# Fitting a minibinder to a START domain-containing protein

A methionine on a strand of the target, a START domain-containing protein from Rhodanobacteraceae, offers a flexible, nonpolar side chain to a 71-residue minibinder.

Target sequence: MSKPGIRTAPVLLSALLLAAATLSAHATDYQLADGRVRFSAPDAWPQIMMQTSGNPQFMAFQVPDPAPVSQRVLARVTVTVVKMLNGPAFQQWVNQRVQHSHQLPGYESVAQPGSSSNVVRYTALESGVRMSYSERYFLKGLEGVQLRCLRPNRGEVDAAWVASFDKGCDAIAASLQQGG

Starting binder: MEELKLKITAKPERVKEITRKLEEKLKELFKNEDLEIKIEVEPGKDPDFYDVILYINQPLEDIMDILFGVI

The predicted pose of the binder on its target:
């Protein structure tokens, strides 16, 4: 006579569902361009600027910084969405934004470790503080998207904070998607 | 005339500087134009913050770099 062993599968499914639910509780979903661009940002990074109608549209998020430099400059992330005519217009827009950054006071290009072709890195001065810029550009349908992550450069803040900032910025980038 | 409304959320010690920079930079950029701006300050959703509300009769595309520079 065979013995059925049927009691273990439901427990494994329940554990998987709980893990998924806990991961989703640490970020908030956002929309721009009437839902055509969607992304998530950490709950710990409060939204401090928004324009969700017209063209362009954008949001800015403050990233808390416990270091003394936070009295002079704000670590922040901006997501900007611009309507594009086509792919060539998007490429021209990216080129213009990158060229414009060269005019920032104290601009210095940063060599990119590894080959990430969608990330532009540089430093520049803001209120006498050297700031690290990381810019990523995406084309989602006909929406050109710039993700800019802006923080004090490494010497102004500790390495653990830098890693946490950069990880949050990467998470926003990975969450970008075209919607409806 | 239709006006754009933009909100910037800031700590109290930043509000005066943000307001000053906005007025200074926008008036200089549009010095030869019919500029209408109004800046209001109201308590934020978080009681440690204020909302700076900008009303302006110029396109956001023309002022976006100023907006990102004052925060």

That methionine is target M49. At the start, the binder's first strand, second helix and final residue all reach it, and the strand and helix also rest against target F58.

All structures here, and all verdicts on whether a mutation helps, harms or spares binding, come from computation rather than measurement. Each mutant is made from the best design so far, called the parent sequence, and is compared with it.

## The first strand and the end of the chain

Q: Binder L6, in the first strand, lies against target F58. What does L6I do?

A: It is predicted to improve binding greatly, and L6I enters the parent sequence. I6 keeps F58 and also reaches target M49 and Q51. The binder shifts, bringing its F68 against target A60 and R76, while its D65 loses a salt bridge to target R97. Isoleucine branches next to the backbone, a shape that suits strands and may seat this one better.

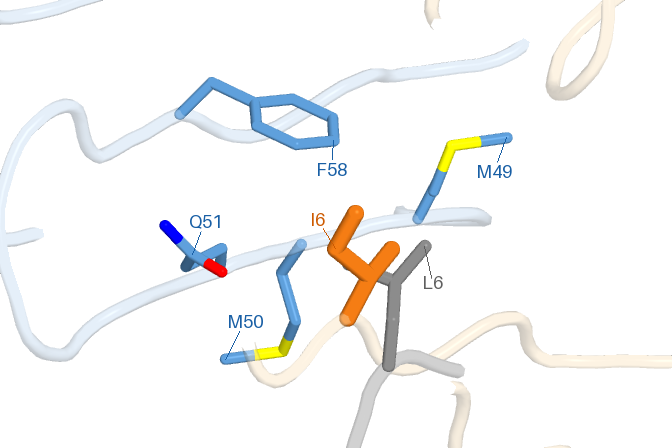
L6I beside target M49, M50, Q51 and F58, with the old side chain gray, the new one orange and the target's residues blue. In every panel, a dashed line is a polar contact in that particular model; the text follows the consensus of the predictions, so the two can differ.

Q: In the second helix, binder L67 touches target M49. How does L67P fare?

A: The mutant scores far below the parent sequence. The binder adopts a different pose, with P67 against target E126. Proline cannot donate a backbone hydrogen bond, so it probably distorts the helix as well as removing leucine's packing.

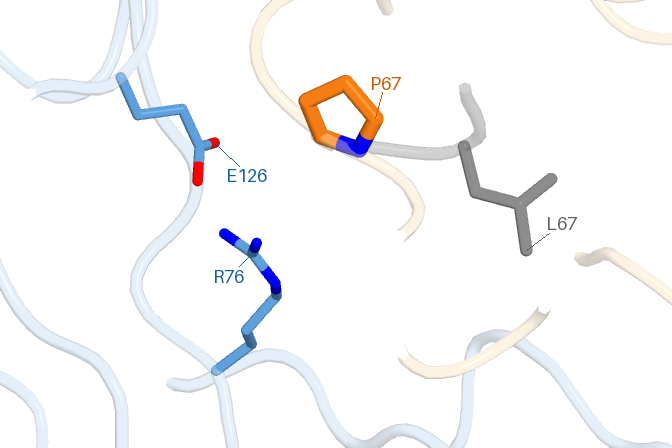
L67P with target R76 and E126, the parent overlaid on the mutant's pose.

Q: Binder I8 meets target M49 from the first strand. What follows from I8N?

A: The modelled interaction gets much weaker. N8 only grazes target P46, I48 and Q62, and the binder shifts, losing the backbone hydrogen bond from its K5 to target Q51. A polar amide is probably a poor partner for methionine.

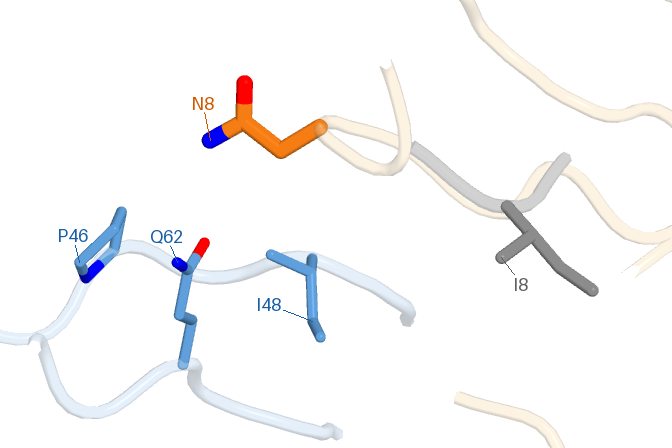
I8N with target P46, I48 and Q62, the parent overlaid on the mutant's pose.

Q: The binder's last residue, I71, rests on target I48 and M49. What happens with I71S?

A: This mutant is expected to be a much weaker binder. S71 makes no lasting contact with the target, and the pose shifts. Serine seems too small and polar to cover these two nonpolar side chains.

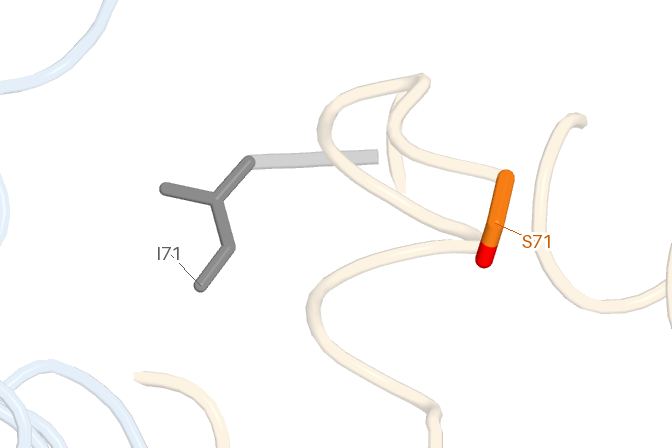
I71S, with the parent overlaid on the mutant's pose.

Q: Back in the strand, where binder I8 contacts target M49, how does I8S compare with the parent sequence?

A: It is inferior by the score. S8 finds no steady partner, and in the shifted pose binder F68 stops packing against target A60 and R76. Both polar replacements give up the M49 contact, suggesting that position 8 needs nonpolar bulk.

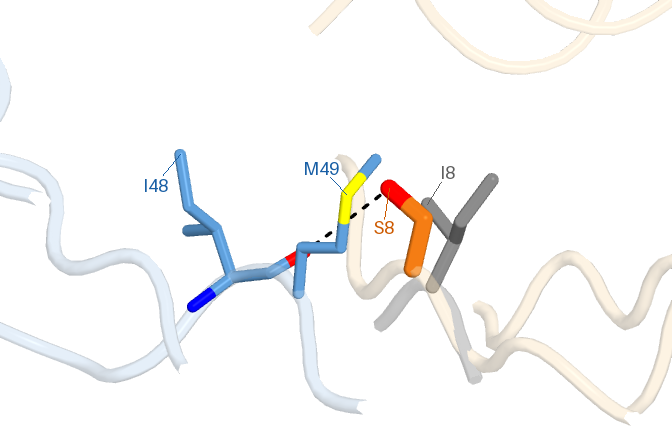
I8S beside target I48 and M49.

Q: I71E puts a charge where binder I71 covers target I48 and M49. What is the effect?

A: The mutation is predicted to impair binding severely. E71 holds no consistent contact, and the binder moves, drawing its L60 off target P56 and F58. A new salt bridge between binder D62 and target R97 does not compensate. Glutamate is longer than serine, so the shared problem is probably polarity rather than size alone.

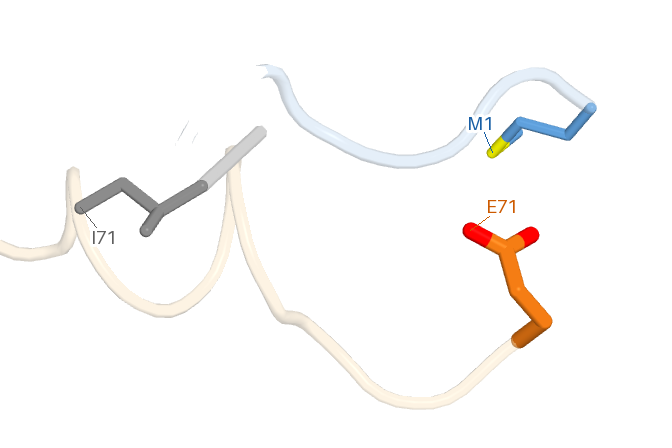
I71E with target M1, the parent overlaid on the mutant's pose.

## The helix beside target R76

Q: The ring of binder F68 sits against target M49, A60 and R76. What does F68Q bring?

A: The mutant scores below the parent sequence. Q68 forms a backbone hydrogen bond to target R76 and a hydrogen bond to target T78, while binder L60 slips off target P56 and F58. The new polar bonds apparently cannot replace the ring's packing.

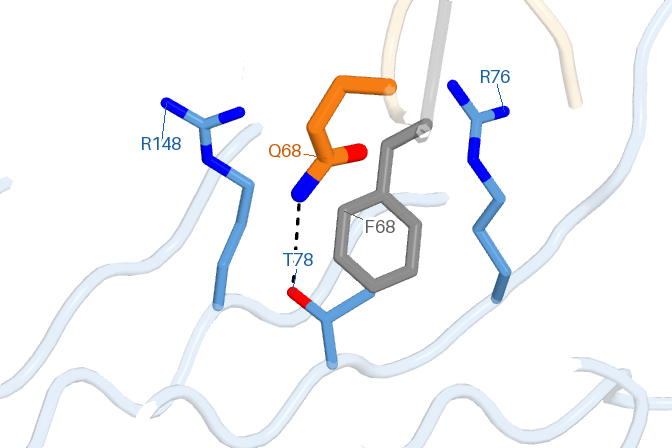
F68Q with target R76, T78 and R148, the parent overlaid on the mutant's pose.

Q: F68D trades the same ring, which lies beside the target's positively charged R76, for a negative charge. How does it fare?

A: A weaker binder is expected. D68 makes salt bridges with target R76 and R148 and a backbone hydrogen bond to R76, but the packing on M49 and A60 is gone. Charged groups must shed water to pair, which may leave too little gain to offset that loss.

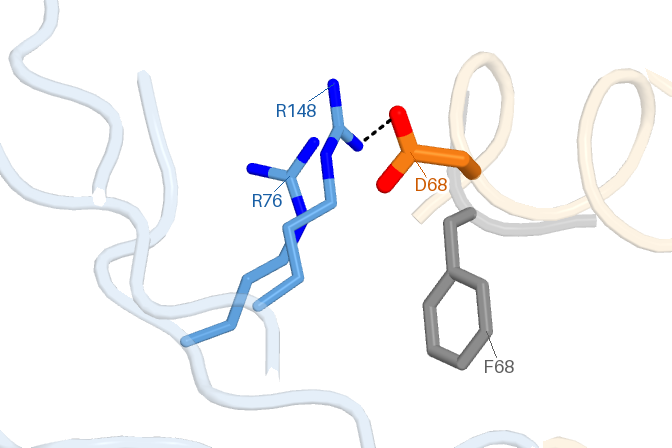
F68D with target R76 and R148, the parent overlaid on the mutant's pose.

## Around target Q51, P56 and F58

Q: Early in the first strand, binder L4 leans on target Q51. What comes of L4H?

A: The modelled interaction gets stronger, and L4H joins L6I in the parent sequence. H4 itself has no stable target contact. As the pose shifts, binder L60 gains target Q51 and binder M64 gains target P56 and T80, while binder K7 loses its backbone pairing with target M50. These mixed changes do not clearly explain the gain.

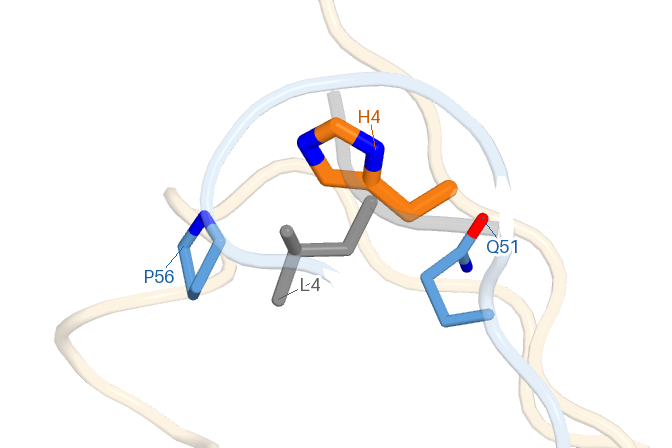
L4H beside target Q51 and P56.

Q: Binder F68 now touches target M49, F58 and T78, with a backbone hydrogen bond to R76. What if it stays nonpolar, as in F68I?

A: By the score, the mutant is inferior. The binder takes a different pose, placing I68 against target T80 and R97. Taken with F68Q and F68D, this suggests that the site favors the size and flat shape of the ring as well as its nonpolar character.

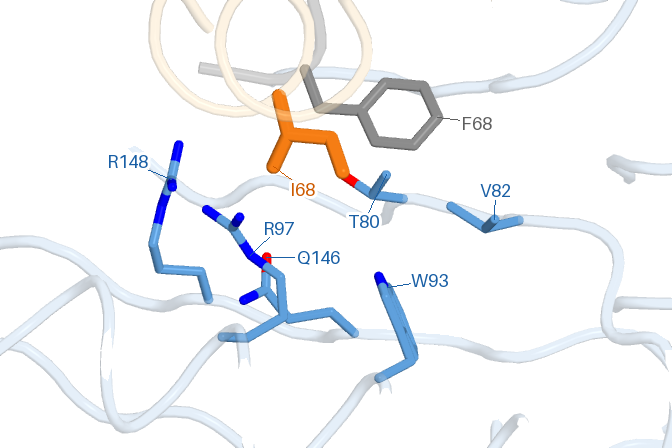
F68I with target T80, V82, W93 and R97, the parent overlaid on the mutant's pose.

Q: Binder L60, in the second helix, fits against target Q51 and P56. What does L60Y change?

A: Binding is predicted to suffer greatly. Y60 lies on target N55 and P56, and binder K7 regains its pairing with target M50. The larger ring may fit poorly beside this target loop, but the contacts alone do not account for so large a drop.

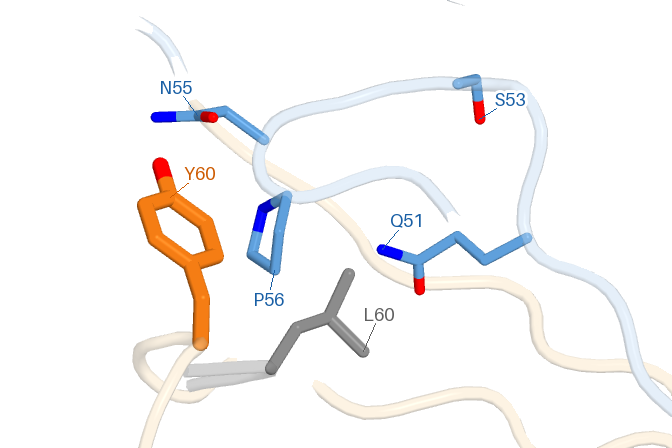
L60Y beside target Q51, S53, N55 and P56.

Q: Next along the helix, binder E61 only brushes target N55 and P56. What is the result of E61L?

A: The mutant scores about level with the parent sequence, which keeps E61. L61 settles against target P56 and V82, but this added packing may be too peripheral to matter.

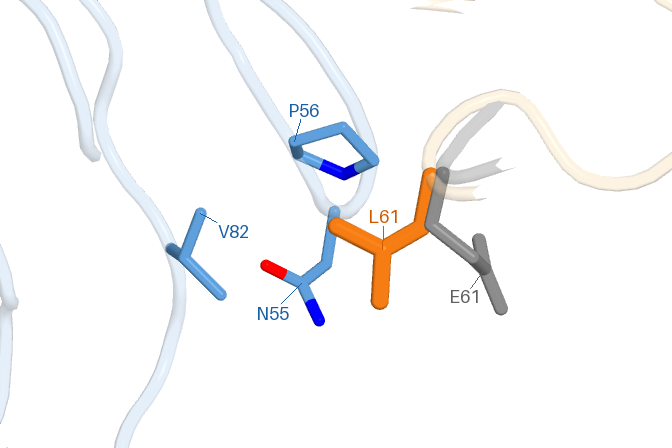
E61L beside target N55, P56 and V82.

## Along the target strand from I48 to Q51

Q: Binder T9 pairs with target I48 through a backbone hydrogen bond and also packs against it. How does T9I do?

A: It is superior by the score, so T9I is carried forward. I9 keeps both interactions and adds target M50. With a shift in pose, binder H4 hydrogen-bonds to target Q51 and binder I6 regains target F58, although binder M64 leaves target P56 and T80. Isoleucine retains threonine's strand-friendly branching, and its larger nonpolar surface probably suits I48 and M50 better.

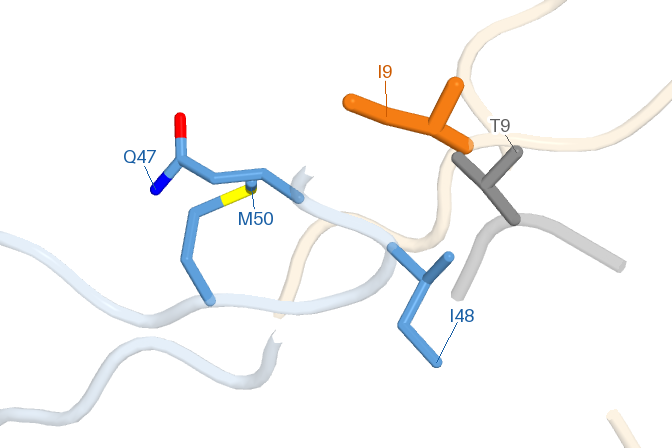
T9I beside target Q47, I48 and M50.

Q: Binder K7 lies against target M50, and their backbones share a hydrogen bond. What happens with K7H?

A: Predicted binding is essentially unchanged, and K7 stays. H7 makes the same contacts, plausibly because backbone pairing is available to either residue.

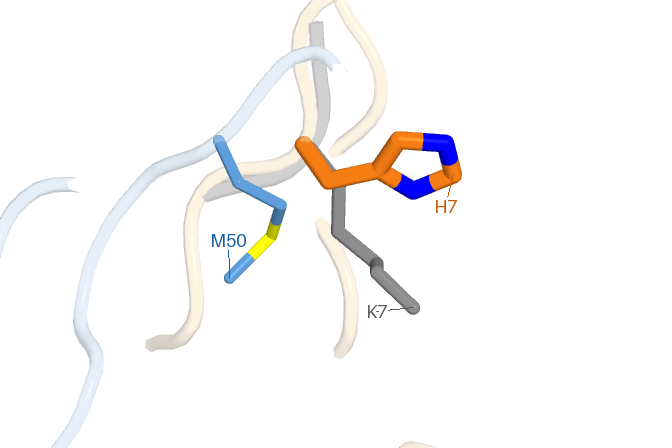
K7H beside target M50.

Q: Binder H4 now both touches and hydrogen-bonds to target Q51. What does H4Q do?

A: The modelled interaction is about as strong as before, so the parent sequence retains H4. Q4 also hydrogen-bonds to Q51, and binder I6 picks up packing there. Either polar side chain seems able to fill this role.

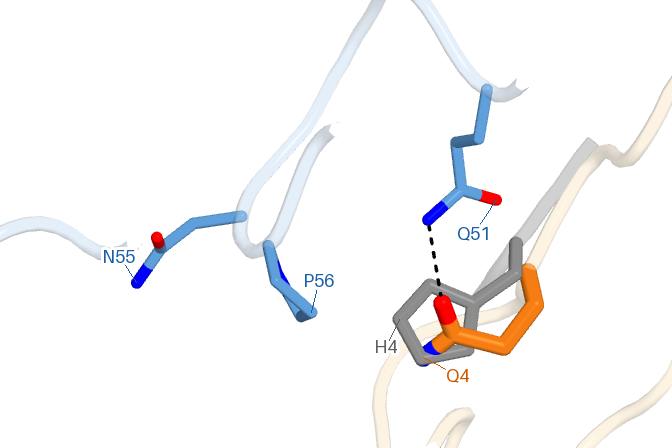
H4Q beside target Q51, N55 and P56.

Q: Binder I71 now nestles against target I48, M49 and L74. How does I71M compare?

A: The two score about the same, and I71 remains. M71 touches the same target residues. Unlike serine and glutamate, methionine supplies nonpolar bulk, which appears to matter more here than exact shape.

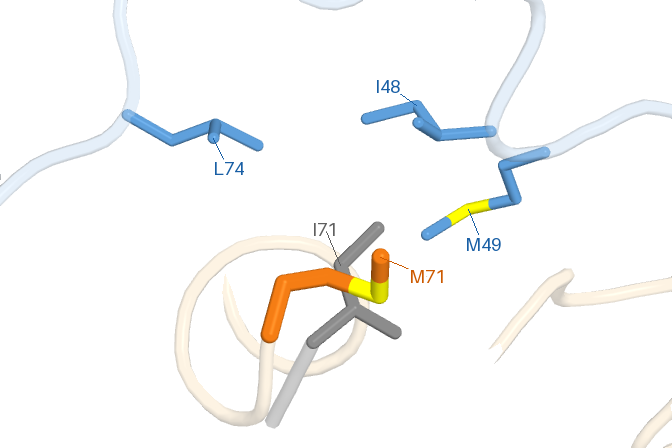
I71M beside target I48, M49 and L74.

## The whole interface

The best design overall carries L4H, L6I and T9I. It scores far above the start, and its interface is predicted with confidence.

Final binder: MEEHKIKIIAKPERVKEITRKLEEKLKELFKNEDLEIKIEVEPGKDPDFYDVILYINQPLEDIMDILFGVI

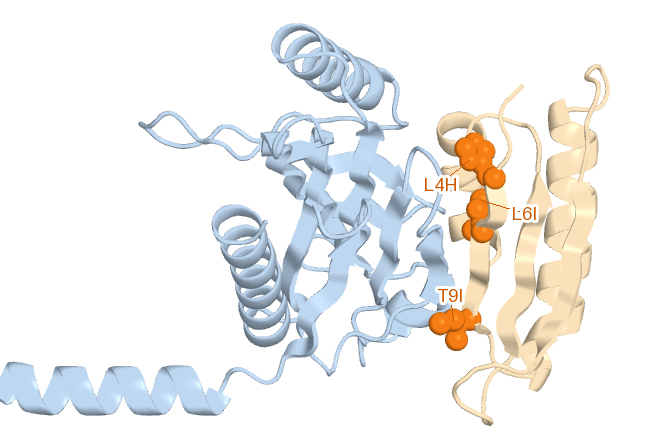
The final complex, with the target pale blue, the binder pale orange and the side chains changed by L4H, L6I and T9I as orange spheres.

The predictions favor a binder that pairs a strand with the backbone of target I48 and M50 and surrounds target M49 with nonpolar side chains. In that binder strand, they favor isoleucine at positions 6, 8 and 9. Position 4 suits histidine or glutamine, either of which can hydrogen-bond to target Q51, while position 7 accepts lysine or histidine.

In the binder's second helix, the favored arrangement has L60 against target P56 and F58, L67 against M49, and the ring of F68 among M49, A60 and R76. Binder M64 also covers F58, though no mutant tests it, and position 61 tolerates glutamate or leucine. Position 71 calls for a sizeable nonpolar residue such as isoleucine or methionine.

The predictions argue against polar residues at binder positions 8 and 71, proline at 67, tyrosine at 60, and giving up the ring at 68, even in exchange for hydrogen bonds or salt bridges.